Interviewer: What surface does the binder cover on this target, a DUF695 domain-containing protein from Aequorivita?

Designer: Mostly strands bearing aromatic side chains, with neighbouring loops and an acidic stretch of helix. The structures and binding outcomes here are all computed, not measured.

Interviewer: The target's sequence is: MTAKEFWDDFKDFEESLRLDMDFMGEEKKSRTFSYLCAQLDDYCLGLSPIASILGKNTNKKYVLTISCSGKMDLLLYVNRLVDMAPEIEHWEIKALVAGQIETDPNIMSEPFKSDDFSITPKDIRFTVYSWDPEKGIFDLLILLPLNLAEVDDDKLDNAFRAIFKELWGERFVGEKINCLFFTNNAIFEYDFLDLEILEVCLNSFE

The starting design, a 74-residue minibinder, is: MSEEKLEEIEELMREIEELLEREGNPDFAEDVFERRAEIIMELLEETGDYDKAIENLRELLRHLRRYIRQRRRR

A model of the two together, with the target as the first chain:
């Protein structure tokens, strides 16, 4: 299925999708949403649609976000699909999950909970451990509070990548973040910076 | 007791150095690992704290192994 064929088909069923979203909320159990997922898979396996509503009552805007779920080798397919999207009444079409740091003033203070631990972003500091100027990717050393000292590195890695996605978005994580390392020992006196400035910090290396 | 700890430090340093040589990659990240090892040993000389040096070298080795693993799995 081509990008054009996907949008031609979407125009045929998007009203039904909006009706399902209005009555059932944004839940993924609707037949129309399942059909959307299937059509997107036929265009490019590994892409995920996210359908949401912005605004209230008569000022509703329906948003379709196309995510590659961190598979950045699929980014070309996401960009092509979104770039070829026609203007579709009632819909805003977006590539990749957006970050929330500019729209949620309390996000740095709110705990991100995992199964058996939580991370509050404002308690976290980082330093740039190394970077690859040709690829524009960064390795980070994360300074952890003591309550995270015994958490497994793979669990921490998954949690921090989810946090970075929530803060700065899917594109930021996929394009900029390479390896993450964790320490609760500040003896080395790296220039640890508050996590809040991570995006600004990494952008300054160019 | 410090003889046993010194032996462990020497073994940790040998393993770190072997991994850095075996991977044969003179990029910026590997320079950072070498510099970090040097800082750990300088701190040991200044403080005499063998336990802290062992803790820091074990962490450095864990980080280096993680770096190598992630580089290979891309």
């Amino acid at each position: 299925m081509t990008a054009k064929e996907f949008w031609d088909d979407f125009k045929d069923f998007e009203e039904s999708l909006r009706l399902d979203m209005d009555f059932m909320g944004e839940e993924k159990k609707s037949r129309t949403f399942s059909y959307l997922c299937a059509q997107l898979d036929d265009y490019c396996l590994g892409l995920s649609p996210i359908a949401s509503i912005l605004g209230k009552n008569t000022n509703k805007k329906y948003v379709l976000t196309i995510s590659c779920s961190g598979k950045m080798d699929l980014l070309l397919y996401v960009n092509r699909l979104v770039d070829m999207a026609p203007e579709i009444e009632h819909w805003e079409i977006k590539a990749l999950v957006a970050g929330q740091i500019e729209t949620d003033p309390n996000i740095m203070s709110e705990p991100f909970k995992s199964d058996d631990f939580s991370i509050t972003p404002k308690d976290i500091r980082f330093t740039v451990y190394s970077w690859d100027p040709e690829k524009g990717i960064f390795d980070l050393l994360i300074l952890l509070p003591l309550n995270l000292a015994e958490v497994d590195d793979d669990k921490l890695d998954n949690a921090f990548r989810a946090i970075f996605k929530e803060l700065w978005g899917e594109r930021f994580v996929g394009e900029k973040i390479n390896c993450l390392f964790f320490t609760n020992n500040a003896i080395f006196e790296y220039d640890f910076l508050d996590l809040e400035i991570l995006e600004v910090c990494l952008n300054s290396f160019e | 007791m410090s003889e046993e700890k010194l032996e462990e430090i020497e073994e940790l340093m040998r393993e770190i150095e072997e991994l850095l040589e075996r991977e044969g990659n003179p990029d910026f990240a590997e320079d950072v690992f070498e510099r970090r090892a040097e800082i750990i040993m300088e701190l040991l000389e200044e403080t005499g704290d063998y336990d802290k040096a062992i803790e820091n070298l074990r962490e450095l080795l864990r980080h280096l192994r993680r770096y190598i693993r992630q580089r290979r799995r891309r």

Each round is compared with the reference, the best design so far. True or false: I39L+N56G is predicted to outperform the starting design.

Designer: False, the two tie. In the binder's second helix, L39 gains a contact with the target's E189. In its third helix, G56 gives up asparagine's faint touch on the target's N185. Neither mutation is kept.

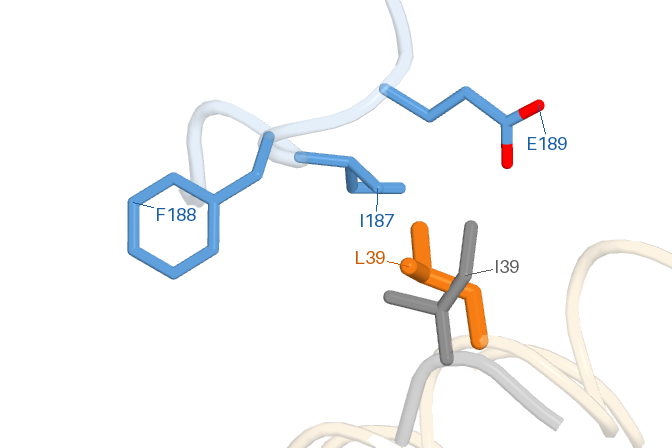
I39L near the target's I187, F188 and E189, with the old side chain gray, the new one orange and target residues blue. These views use one predicted model apiece and draw its polar contacts as dashes; the text goes by what most predictions agree on, which may be fewer bonds.

Interviewer: True or false: with H63F, the binder is no longer expected to bind as well as the reference.

Designer: False; it is predicted to bind better and becomes the reference. This third-helix histidine rests on the target's F181 and hydrogen-bonds to the F182 backbone. Phenylalanine loses that bond but nestles among Y129, L141, F181 and F182, while the binder's R62 takes over bonding to that backbone. A nonpolar ring probably suits this hydrophobic patch better.

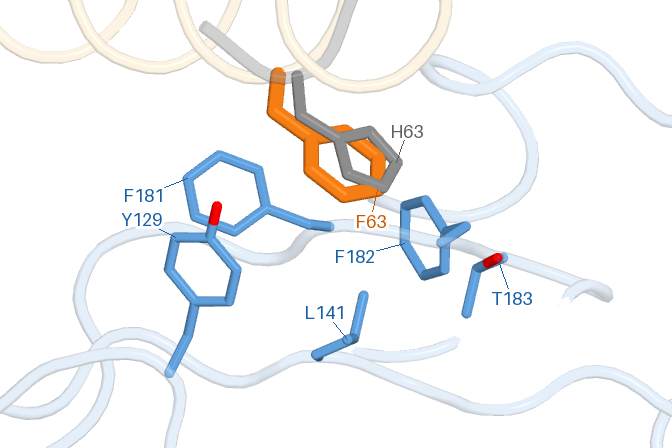
H63F among the target's Y129, L141, F181 and F182.

Interviewer: Would E59D change the predicted binding?

Designer: Yes, it weakens it. The binder's E59, a turn earlier in that helix, hydrogen-bonds to the target's T183. Aspartate keeps the charge but only grazes T183, N185 and I187, probably because it is a carbon shorter. E59 stays.

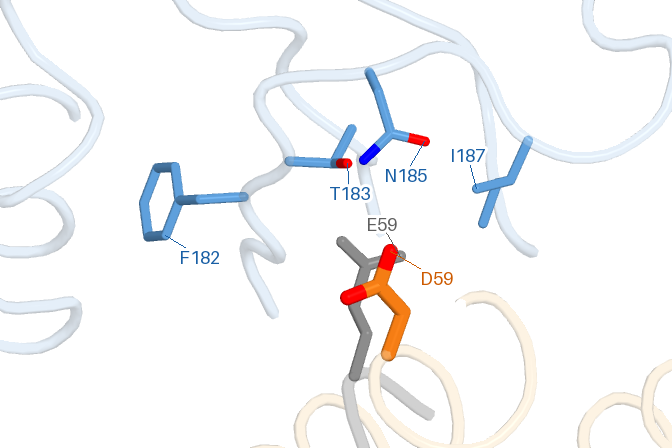
E59D beside the target's T183, N185 and I187.

Interviewer: Is R69L predicted to be better, worse or the same?

Designer: The same, so it isn't kept. The binder's third-helix R69 forms a salt bridge with the target's D154, whereas leucine makes no lasting contact. The bridge seems dispensable, perhaps because the binder's R66 also pairs with D154.

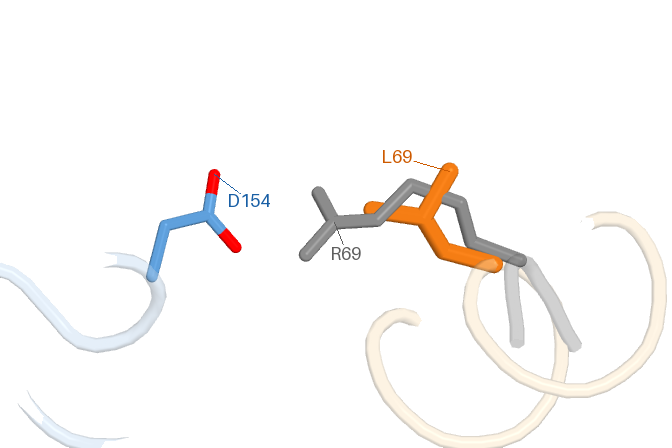
R69L with the target's D154.

Interviewer: R69G+Q70K: good idea or bad idea for binding?

Designer: Neither, really. Predicted binding holds steady, and the reference stands. Glycine also gives up the bridge to the target's D154. Lysine at 70 loses glutamine's hydrogen bond to the target's D157 and lies against N178 and C179, close to the like-charged R161. The added contact and the losses may offset each other.

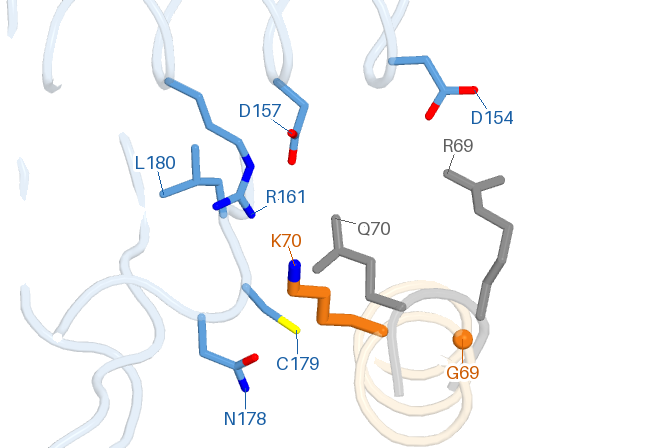
R69G+Q70K near the target's D154, D157, R161, N178 and C179.

Interviewer: Say what Y67K does to the interaction.

Designer: It tightens it in the prediction, giving a new reference. This third-helix tyrosine lies against the target's C179 and F181. Lysine preserves those contacts and adds a salt bridge to D139. Its carbon chain can cover nonpolar surface while its tip meets the acid, which likely explains the gain.

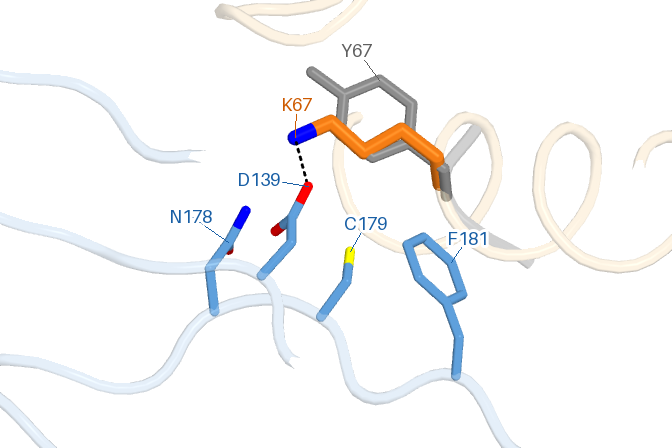
Y67K with the target's D139, C179 and F181.

Interviewer: True or false: E59K is predicted to outperform the reference.

Designer: False, it falls far behind and is dropped. Glutamate hydrogen-bonds to the target's T183, but with lysine the binder has no reliable modelled placement. Reversing the charge and losing a hydrogen-bond acceptor are plausible causes, though there are no new contacts to check.

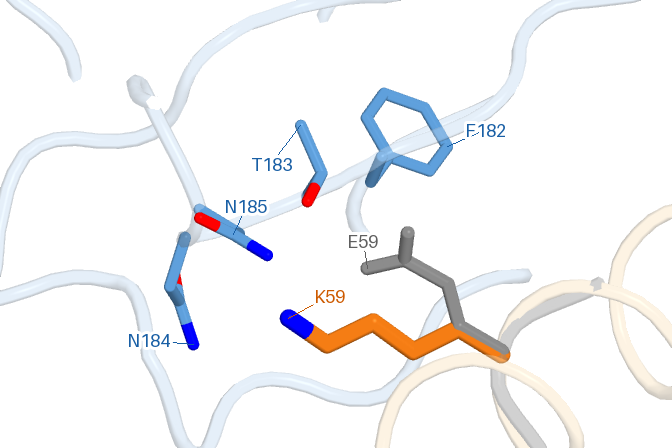
E59K overlaid on the earlier pose, near the target's T183, N184 and N185.

Interviewer: True or false: with F28D, the binder is no longer expected to bind as well.

Designer: False; predicted binding is just as good, and the reference stays. F28, in a binder loop, spreads across the target's S130, W131, D132, I137, D139 and N178. Aspartate merely brushes W131 and D132. Elsewhere, the binder's E55 gains a hydrogen bond to the target's N185. The ring may contribute less than its footprint suggests.

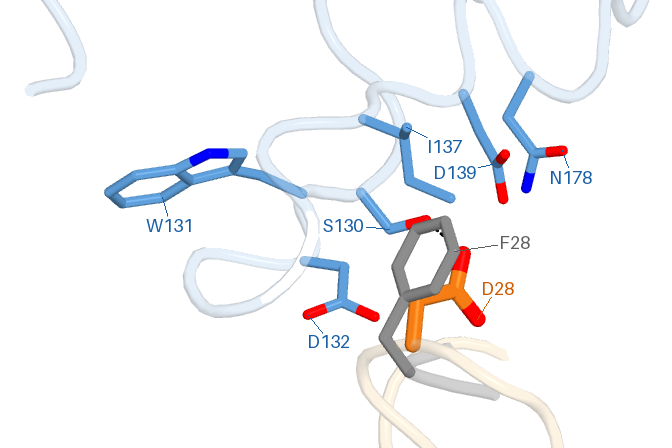
F28D near the target's S130, W131, D132 and D139.

Interviewer: Would K67V make any difference to predicted binding?

Designer: Yes, it becomes far weaker, so K67 stays. Lysine bridges to the target's D139 and covers C179 and F181, while the valine variant can't be placed with confidence. Valine is short, uncharged and less comfortable in a helix, any of which could matter.

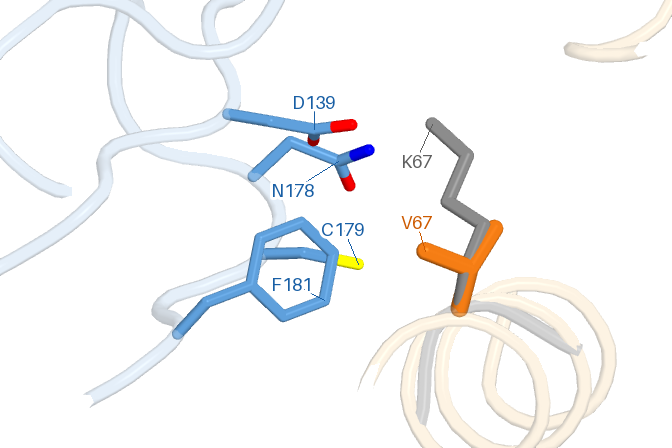
K67V overlaid on the earlier pose, with the target's D139, C179 and F181.

Interviewer: How does F63H compare: better, worse or the same?

Designer: Worse, as predicted binding goes, so F63 remains. Histidine recovers its hydrogen bond to the target's F182 backbone and still touches F181, but loses Y129 and L141. With K67 now present, hydrophobic coverage again appears worth more than that bond.

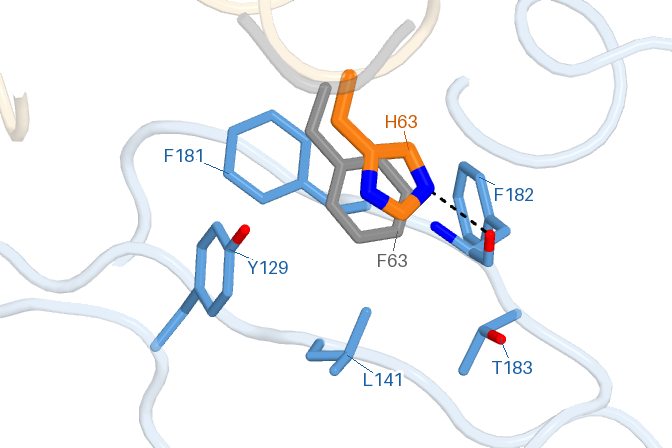
F63H among the target's Y129, L141, F181 and F182.

Interviewer: Is E59Q a good or a bad idea?

Designer: A bad one for predicted binding, which drops, so it isn't kept. Glutamine retains the hydrogen bond to the target's T183 and adds contact with I187, so the contacts don't explain the loss. Taken with aspartate's result, it suggests that glutamate's charge and length both count.

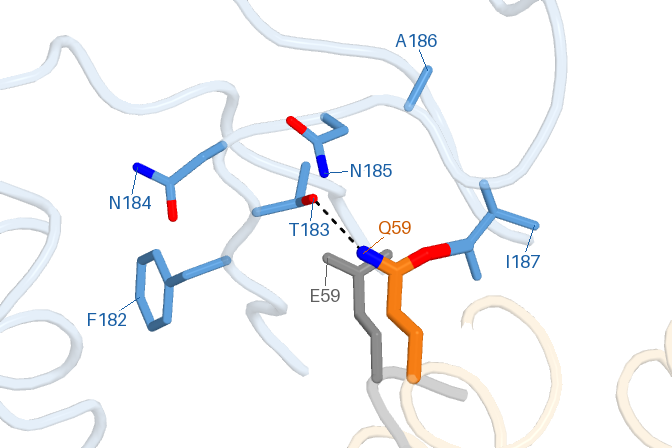
E59Q beside the target's T183 and I187.

Interviewer: What does F28L do to the interaction?

Designer: Nothing notable; the modelled interaction holds, as does the reference. Leucine is still hydrophobic, yet keeps none of the ring's steady contacts around the target's W131 and I137. They again look optional.

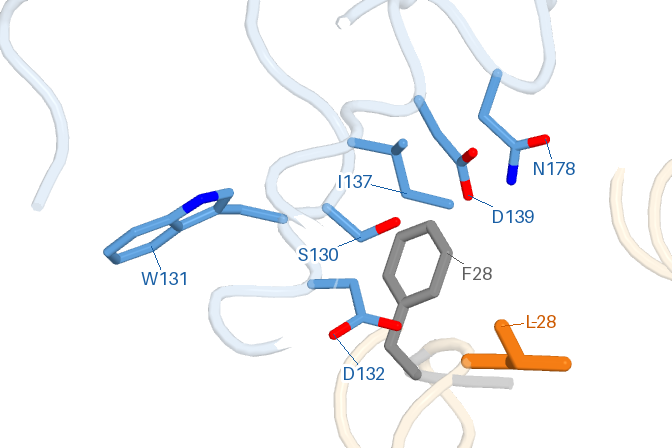
F28L near the target's W131, D132 and I137.

Interviewer: True or false: F28P is predicted to outperform the reference.

Designer: False, they tie, and F28 stays. Proline also gives up the ring's contacts, and the binder's R36 loses its touch on the target's F188. This loop position apparently tolerates acidic, aliphatic and rigid residues alike.

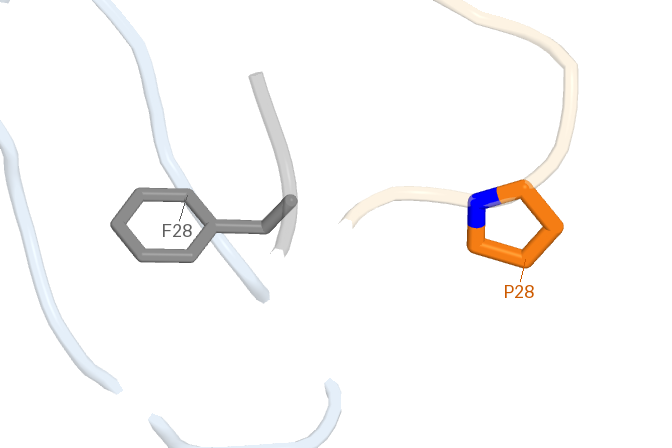
F28P with the old binder overlaid on the new pose, and no target residue close enough to draw.

Interviewer: True or false: with K67N, the binder is no longer expected to bind as well.

Designer: True, it is predicted to bind less well and is set aside. Asparagine still meets the target's C179 and F181 but has no salt bridge to D139. Tyrosine and valine can't form one either, which points to the charge pair as lysine's advantage.

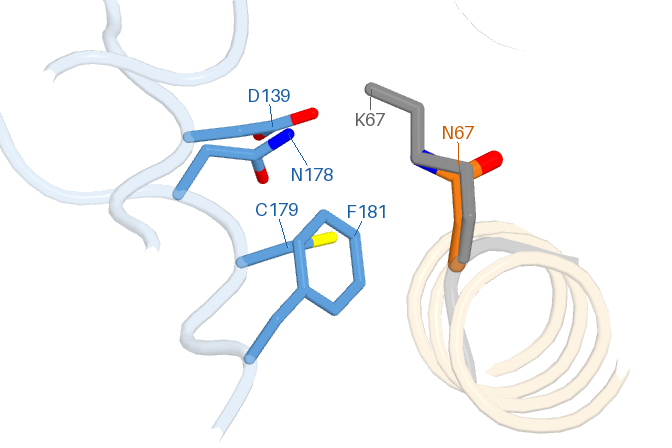
K67N with the target's D139, C179 and F181.

Interviewer: Would R36L+R66M alter the predicted binding?

Designer: Yes, it is far weaker, with no dependable pose, so both arginines stay. The binder's second-helix R36 hydrogen-bonds to the target's Y129 and pairs with E189. Its third-helix R66 bridges D154 and D157, bonds to the L180 backbone and leans on F181. Nonpolar replacements can't supply those polar links, but either mutation, or both, could be responsible.

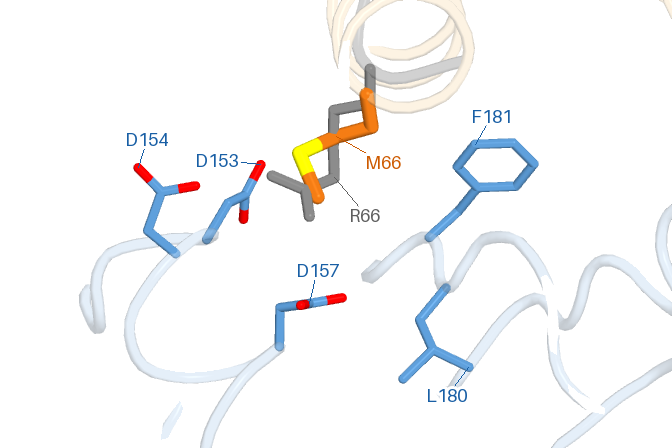
R66M near the target's D154, D157, L180 and F181.

Interviewer: Is E59V expected to be better, worse or the same?

Designer: Far worse, so E59 is retained. Valine loses the hydrogen bond to the target's T183 and finds no stable contact in exchange. It has neither the reach nor the charge that this position seems to need.

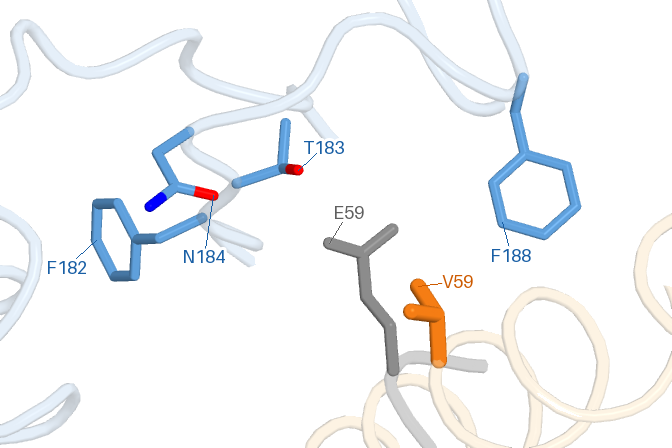
E59V near the target's F182, T183 and N184.

Interviewer: Q70F+R74Q: good idea or bad idea?

Designer: Good idea; predicted affinity rises, and this becomes the reference. Glutamine 70 touches the target's C179, and phenylalanine extends that contact to N178. At the binder's tail, Q74 only skims N178, where arginine makes a hydrogen bond. The binder's D27 also gains a bond to the target's S130, though it sits near the like-charged D139. The broad ring or the reduced positive charge might help, but neither mutation is tested alone.

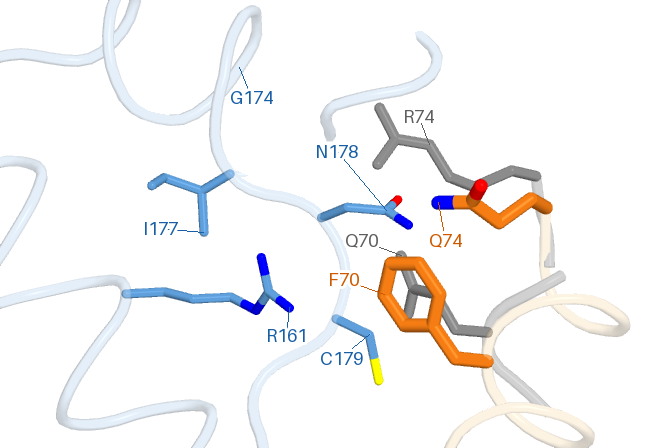
Q70F+R74Q near the target's R161, N178 and C179.

Interviewer: Which design comes out best overall?

Designer: The one carrying H63F+Y67K+Q70F+R74Q. It is predicted to bind far better than the start, with a confidently modelled interface.

Its sequence is: MSEEKLEEIEELMREIEELLEREGNPDFAEDVFERRAEIIMELLEETGDYDKAIENLRELLRFLRRKIRFRRRQ

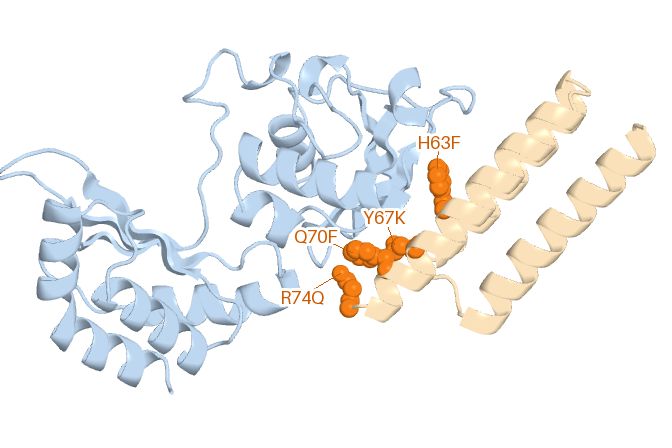
The final complex, with the target pale blue, the binder pale orange and side chains that differ from the start as orange spheres.

Interviewer: So what does this target want from a binder?

Designer: The predictions favor an interface carried mainly by the binder's third helix. They favor a nonpolar aromatic ring at 63 against the target's Y129, L141, F181 and F182, a long positive side chain at 67 reaching D139, and glutamate at 59 facing T183. The arginines at 36 and 66, serving the target's Y129 and its acidic helix, are worth keeping, although they are tested only together. Likewise, phenylalanine at 70 and glutamine at 74 are supported only as a pair.

Binder positions 28 and 69 look forgiving despite their contacts. What the predictions discourage is histidine at 63, short uncharged residues at 67, making both 36 and 66 nonpolar, and shortening, neutralizing or reversing the charge of the glutamate at 59.